The binder covered a patch of a Myxococcales VapC family toxin (type II toxin-antitoxin system) where helices met loops and hydrophobic side chains lay among acidic ones.

Target sequence: MRLLLDTCALLWFVDDADQLSATARQQLADGDNEVFVSVASYWEIVIKYHKGRLELPCEPDEWFSAAVAEDALLDVEAPDITALHRLGSPGEHKDPFDRLLIATASRLDLAIVTSDVRFAPYGVKVVW

Starting binder, a nanobody of 118 residues: QVQLQESGGGLVQAGGSLRLSCAGSGRYFPRMQLAWFRQAPGKEREFVSSIGGNGVPIVYRDSVKGRFTIARDNAANAVYLQMNSLKPEDTAVYYCAAIRLFKKKRYWGQGTQVTVSS

Co-folded model of the target and the binder:
Amino acid sequence: MRLLLDTCALLWFVDDADQLSATARQQLADGDNEVFVSVASYWEIVIKYHKGRLELPCEPDEWFSAAVAEDALLDVEAPDITALHRLGSPGEHKDPFDRLLIATASRLDLAIVTSDVRFAPYGVKVVW
Amino acid sequence: QVQLQESGGGLVQAGGSLRLSCAGSGRYFPRMQLAWFRQAPGKEREFVSSIGGNGVPIVYRDSVKGRFTIARDNAANAVYLQMNSLKPEDTAVYYCAAIRLFKKKRYWGQGTQVTVSS
Repeated sequence: MRLLLDTCALLWFVDDADQLSATARQQLADGDNEVFVSVASYWEIVIKYHKGRLELPCEPDEWFSAAVAEDALLDVEAPDITALHRLGSPGEHKDPFDRLLIATASRLDLAIVTSDVRFAPYGVKVVW
Repeated sequence: QVQLQESGGGLVQAGGSLRLSCAGSGRYFPRMQLAWFRQAPGKEREFVSSIGGNGVPIVYRDSVKGRFTIARDNAANAVYLQMNSLKPEDTAVYYCAAIRLFKKKRYWGQGTQVTVSS
């Protein structure tokens, strides 16, 4: 499968946290799966770090670059906001980072690894 | 509560090797980012290396890249720093740290002295 991590799933995966579901953990550990992370998640991590809401062992750019250096994680180009504009708004999901992830997953036919039930109404595949 | 205890420091000749160990306690230790920092006399504590809970990402300070290797053993609740090709400028107290990503405190060990003689 081709998987796109949401920001929380990425952070839980790095911490090997209990919040990561058994299904998500199994799929992320499967060597036959391609795992992607978006620039949108990097931007969200930088914001949280500067607000003191994340604790990293080093600067965010060094940390994130190491995470993607030898993995199938792709730096997804800044999204075409036209696709996001045309997605519609089937619910009250207003988080701009989540909407960028939805647009990316729809364009690239990726399944999103997320615990957030609000992703499914946009018609993207969800793994959890 | 996380408690960290370093060991493996000592005196070594330049070009030599040491292996530092850090034993951790607590249920969440295997789920934390683990890191090594060092502090030379009269200097600020500086980052050396880190490893994520799942073994990624692995980060090295540029001056130790290729000489030092970080590894973790979650079954033993431990993190290690293999230090090869040691130089006098590597002389410092080395500290183990455990870090949770979501606005959590860092936890520090008491440190272990590494002295590299010329």

All structures and outcomes were computed rather than measured, so every statement about binding is a prediction from a modelled interface. Residues are numbered sequentially along each chain, not by an antibody scheme.

In the starting model, CDR1 reached target Asp16, Asp18 and Trp63. CDR2 lay against target Val14 and the helix bearing Ala66 and Ala67, while CDR3 touched Leu11, Trp12 and the loop from Leu54 to Pro57. Each design was compared with the parent sequence, the best one up to that point.

Bearing the V56P/L101F substitutions, the binder was predicted to bind far less strongly. Binder Val56 in CDR2 had only grazed target Val14, whereas Leu101 in CDR3 had packed against target Asp15 and made a backbone hydrogen bond with Glu55. No reliable pose emerged. Proline may have distorted CDR2, or phenylalanine may have been too bulky, but the effects could not be separated.

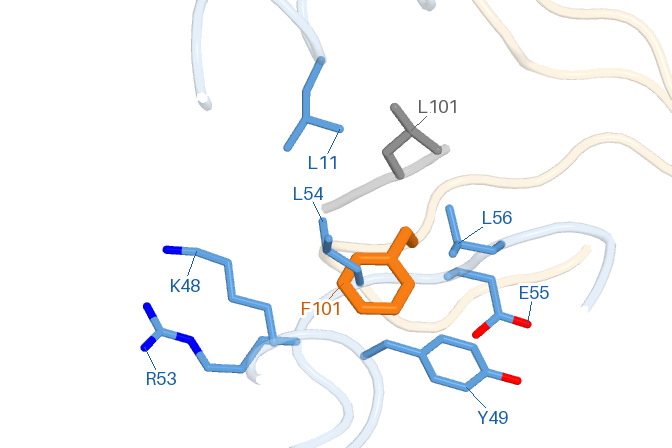
L101F laid onto the parent pose near target Leu11, Leu54, Glu55 and Leu56, with the old side chain gray, the new one orange and target residues blue. Throughout, dashed lines are the polar contacts of just the one model drawn; the text counts only contacts that most of the models share.

In our computational screen, N54H/I58D was predicted to weaken binding greatly. Binder Asn54 in CDR2 had hydrogen-bonded to the backbone of target Phe13 and Val14 and packed against Phe13 and Asp16, while Ile58 only brushed target Ala66. The complex could not be modelled with confidence. Either a poorly fitting histidine or an added negative charge near an acidic surface could have been responsible.

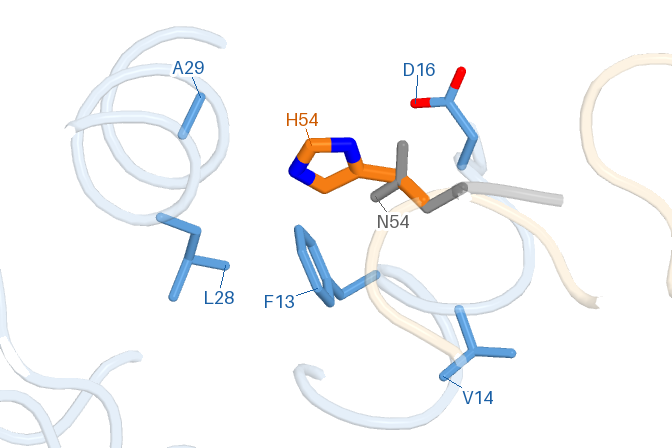
N54H laid onto the parent pose beside target Phe13, Val14 and Asp16.

If tested, I99T was expected to come out far behind the parent sequence. Binder Ile99 in CDR3 had rested on target Glu55 and Pro57, and threonine gave no dependable pose. Although similarly branched, threonine is smaller and more polar, and probably covered the proline ring less well.

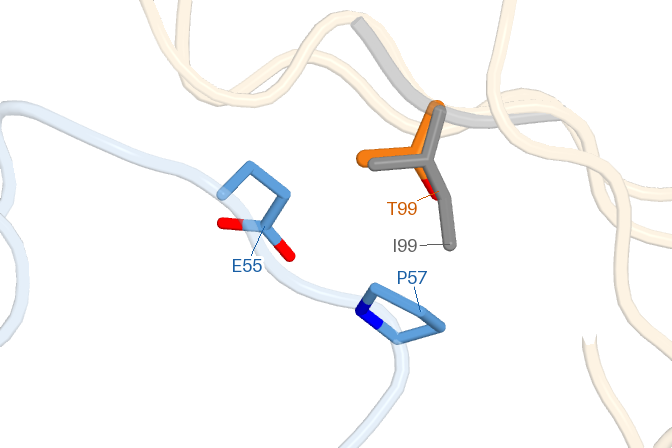
I99T laid onto the parent pose beside target Glu55 and Pro57.

Once R100H was made, the predicted grip was far looser than that of the parent sequence. Binder Arg100 in CDR3 had made only marginal contact with target Glu55, so direct contacts did not explain why the variant lacked a credible pose.

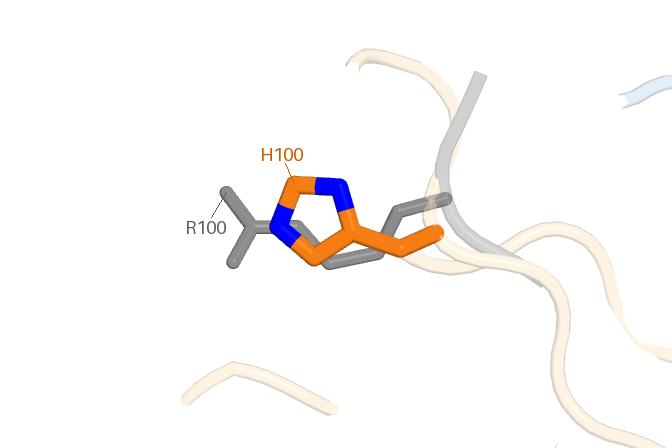
R100H laid onto the parent pose, with no target residue close enough to be drawn.

With the K104G substitution, the binder was predicted to bind more strongly. Position 104 in CDR3 only skimmed target Glu55, both before and after, and the contacts changed elsewhere. Binder Gln33 gained a hydrogen bond to target Asp15 and packing against target Pro57. Binder Asn54 shifted its packing from target Phe13 to Val14, and binder Phe102 lost its contact with target Leu54. Glycine allows backbone angles that other residues disfavor, which may have let the binder settle differently. K104G was carried forward into the parent sequence.

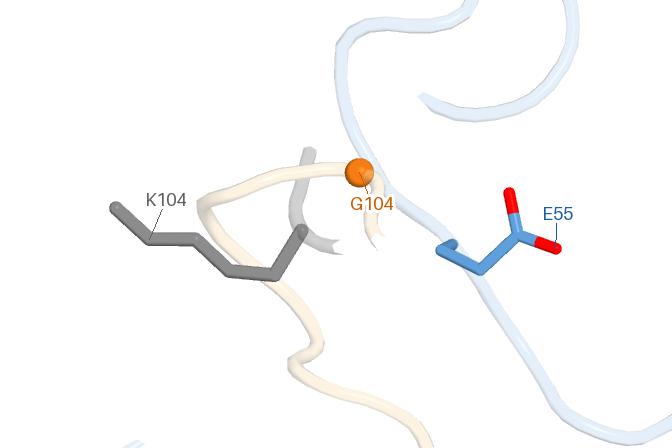
K104G beside target Glu55.

The screen predicted that L101K would sharply weaken binding. In the updated parent sequence, binder Leu101 packed against target Leu11, Asp15 and Leu56 and kept its backbone bond with Glu55. Lysine yielded no trustworthy pose. Even with an aspartate nearby, burying a charge between leucines was probably too costly.

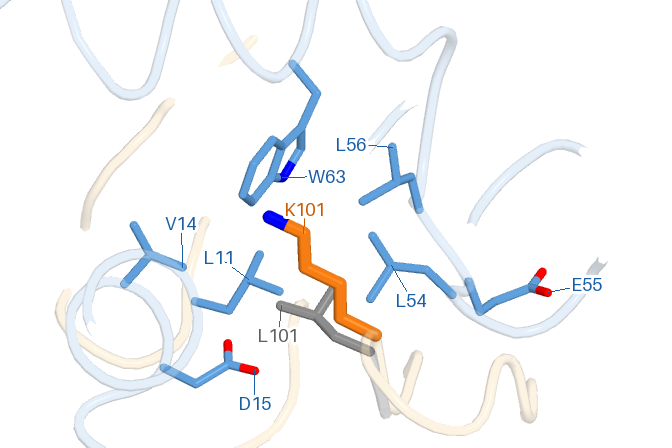
L101K laid onto the parent pose among target Leu11, Asp15, Glu55 and Leu56.

If tested, M32Y/Q33D was expected to trail the parent sequence by a wide margin. In CDR1, binder Met32 had scarcely reached target Asp15, but Gln33 had hydrogen-bonded to target Asp15 and Trp63 and packed against Pro57 and Trp63. No convincing complex was obtained. Aspartate is shorter than glutamine and would have faced a like charge in Asp15, though the tyrosine could also have contributed.

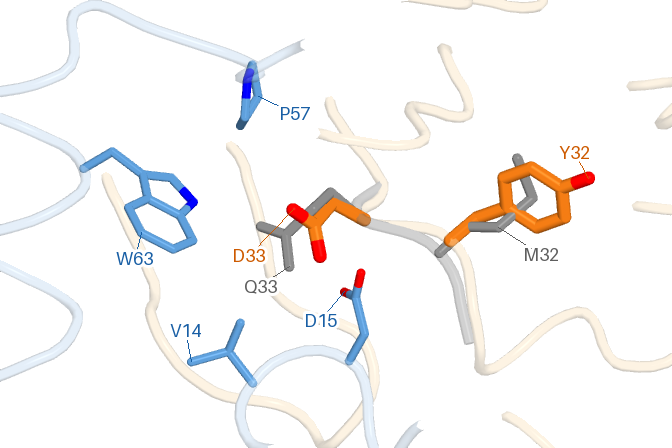
M32Y/Q33D laid onto the parent pose near target Val14, Asp15, Pro57 and Trp63.

With I99K in place, the modelled grip was much looser. The packing of binder Ile99 against target Glu55 and Pro57 gave way to an uncertain pose, although lysine could in principle have paired with the glutamate. Together with I99T, this suggested that the site needed a well-fitting nonpolar side chain.

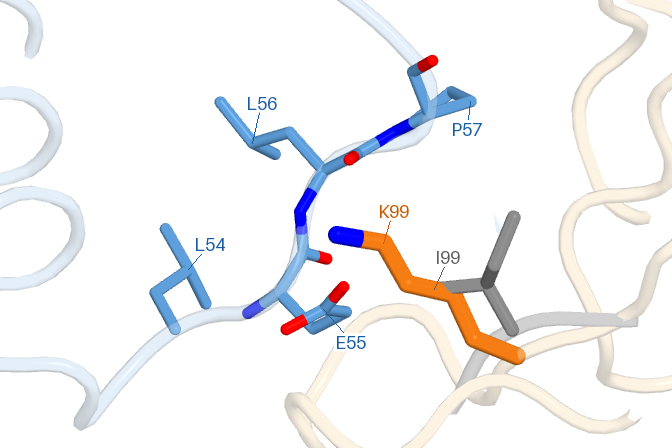
I99K laid onto the parent pose beside target Leu54, Glu55, Leu56 and Pro57.

Bearing the R100F substitution, the binder was predicted to bind far less strongly. Binder Arg100 was again only at the fringe of target Glu55, and again its replacement could not be placed reliably. Both histidine and phenylalanine put a ring in place of a flexible positive side chain, so loop shape or longer-range attraction to the acidic surface may have mattered.

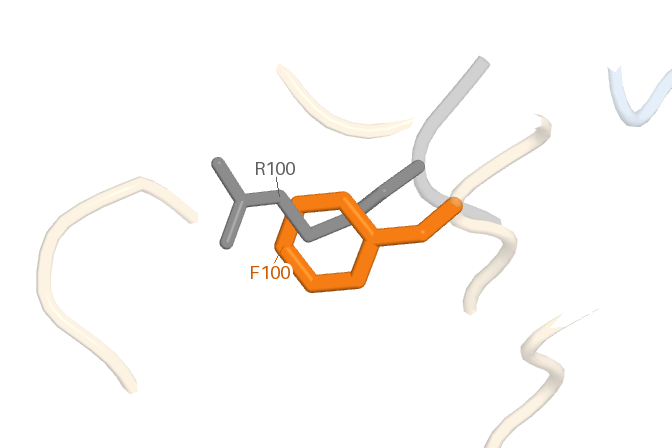
R100F laid onto the parent pose, with no target residue near enough to appear.

In the screen, A35F was predicted to weaken binding greatly. Binder Ala35, at the end of CDR1, had lightly touched target Pro57, and the variant had no well-supported pose. A phenyl ring probably crowded either that proline or the neighboring binder residues that packed against it.

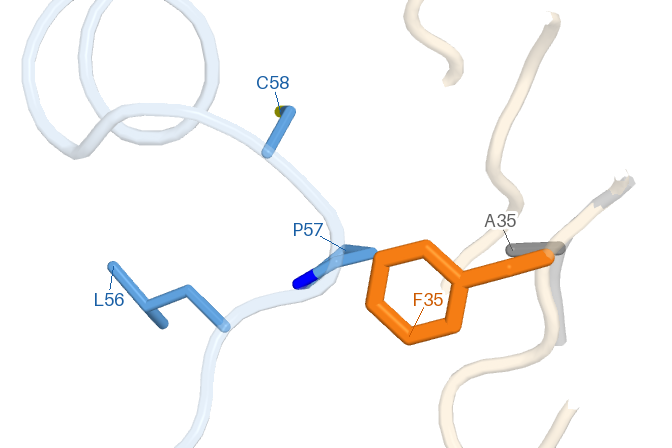
A35F laid onto the parent pose near target Leu56, Pro57 and Cys58.

If tested, G53K was expected to fall far behind the parent sequence. Binder Gly53 in CDR2 had formed a backbone-to-backbone hydrogen bond with target Val14, and the lysine variant's pose was unreliable. Such a close approach may have required glycine's small size or flexibility, outweighing any attraction to nearby aspartates.

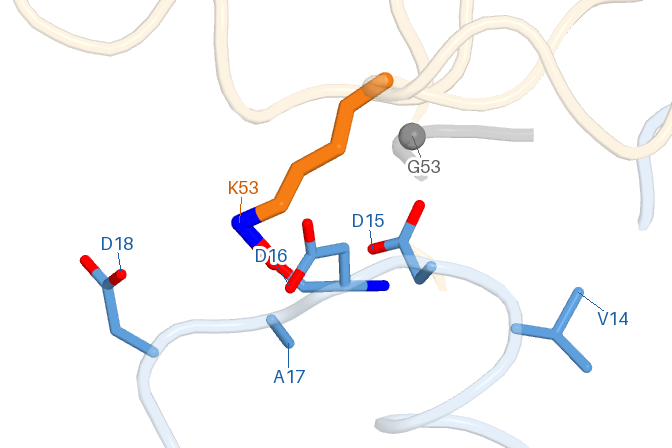
G53K near target Val14, Asp15, Asp16 and Asp18.

Once G104L was made, the binder was predicted to hold the target far more loosely. Binder Gly104 had hardly met target Glu55, and leucine gave no dependable pose, so no lost contact accounted for the result. Glycine had now ranked above both lysine and leucine, consistent with a role in shaping CDR3.

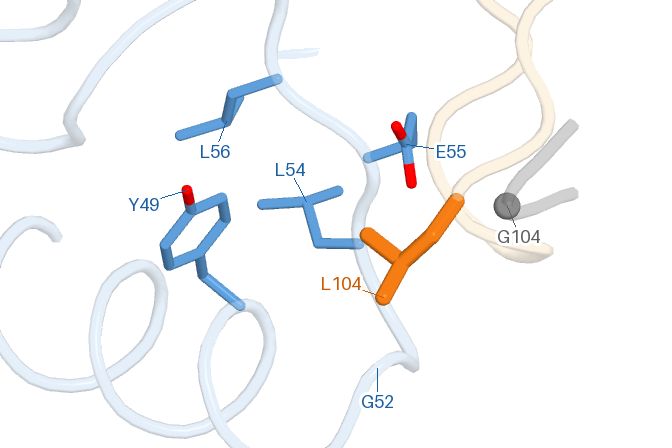
G104L laid onto the parent pose near target Tyr49, Leu54 and Glu55.

Carrying V59Y, the binder was predicted to bind much less strongly. Binder Val59 in CDR2 had packed against target Cys58, whereas the tyrosine variant could not be positioned with confidence. The space beside the cysteine and the adjoining helix was probably too tight for an aromatic ring.

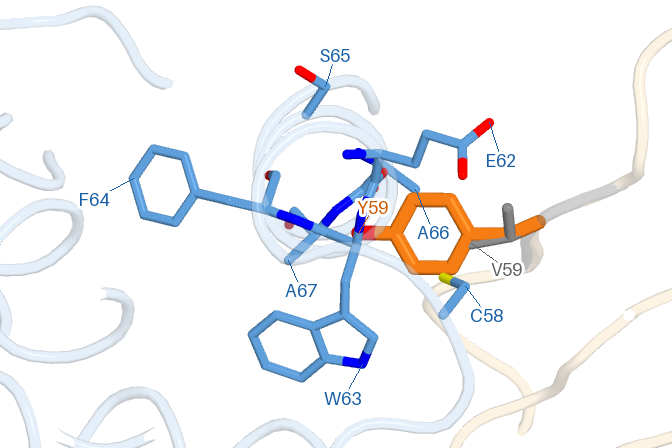
V59Y laid onto the parent pose near target Cys58, Glu62, Trp63 and Ala66.

In our computational screen, P57L/L101I was predicted to strengthen binding. Binder Pro57 in CDR2 had packed against target Val14, Trp63, Ala66 and Ala67, and leucine kept all but Ala66. At binder position 101, isoleucine preserved the packing with target Leu11 and Leu56 and the backbone bond with Glu55, while exchanging Asp15 for Leu54. Elsewhere, binder Val56 gained packing against target Asp71, Phe102 against Leu54, and Arg106 against Glu55. Both new side chains were aliphatic and plausibly suited their nonpolar surroundings, but neither could be credited alone. Both joined K104G in the parent sequence.

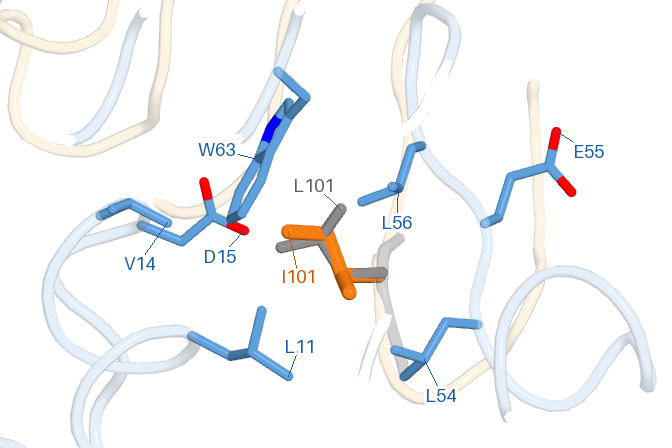
L101I among target Leu11, Asp15, Leu54, Glu55 and Leu56.

If tested, F102M was expected to come out ahead of the parent sequence. Binder Phe102 in CDR3 had packed against target Cys8, Leu11, Trp12 and Leu54. Methionine retained all but Leu54, and neighboring binder Ile101 gained contact with target Trp63. The flexible, still hydrophobic side chain may have let the loop sit more comfortably than the rigid ring had. The substitution was kept.

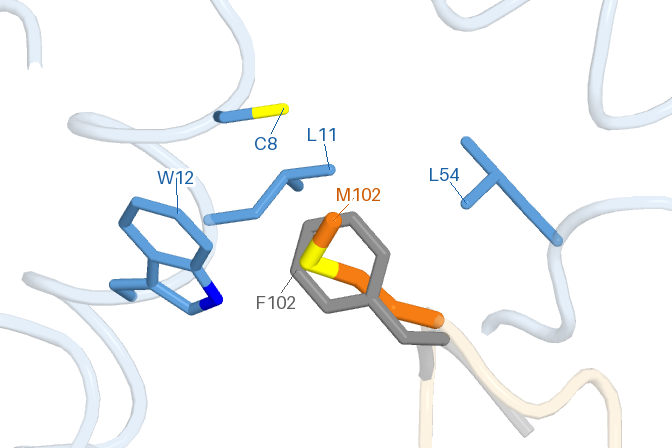
F102M beside target Cys8, Leu11, Trp12 and Leu54.

The best design overall was therefore P57L/L101I/F102M/K104G. It had a confidently modelled interface and was predicted to bind far more strongly than the starting nanobody.

Final sequence: QVQLQESGGGLVQAGGSLRLSCAGSGRYFPRMQLAWFRQAPGKEREFVSSIGGNGVLIVYRDSVKGRFTIARDNAANAVYLQMNSLKPEDTAVYYCAAIRIMKGKRYWGQGTQVTVSS

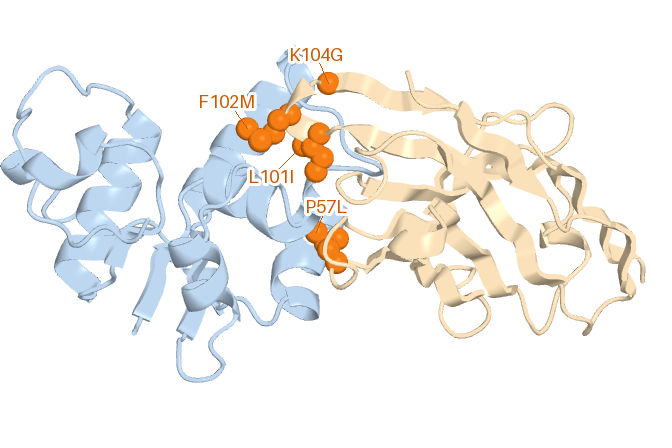
The final complex, with the target pale blue, the binder pale orange and the side chains that differ from the start shown as orange spheres.

For this target, the predictions favored nonpolar, non-aromatic side chains on the hydrophobic patches. Binder Leu57 covered target Val14, Trp63, Ala66 and Ala67, and Val59 met Cys58. Binder Ile99 lay on target Glu55 and Pro57, Ile101 on Leu54, Leu56 and Trp63, and Met102 on Cys8, Leu11 and Trp12. Framework Phe47 and CDR2 Ser50, neither of them varied, also packed against target Pro57.

Polar contacts surrounded this core. Binder Arg31 formed salt bridges with target Asp16 and Asp18, as Arg106 did with Glu55, though neither arginine was varied. Binder Gln33 hydrogen-bonded to target Asp15 and Trp63, and Asn54 to Asp71. Backbone bonds joined binder Gly53 and Asn54 to target Val14, and binder Ile101 to target Glu55.

The predictions also favored glycine at binder positions 53 and 104 and arginine at 100, although 100 and 104 made little direct contact. They disfavored aromatic rings at 35, 59 and 100, threonine at 99, leucine at 104, and lysine at 53, 99 or 101, even with acidic target residues close by.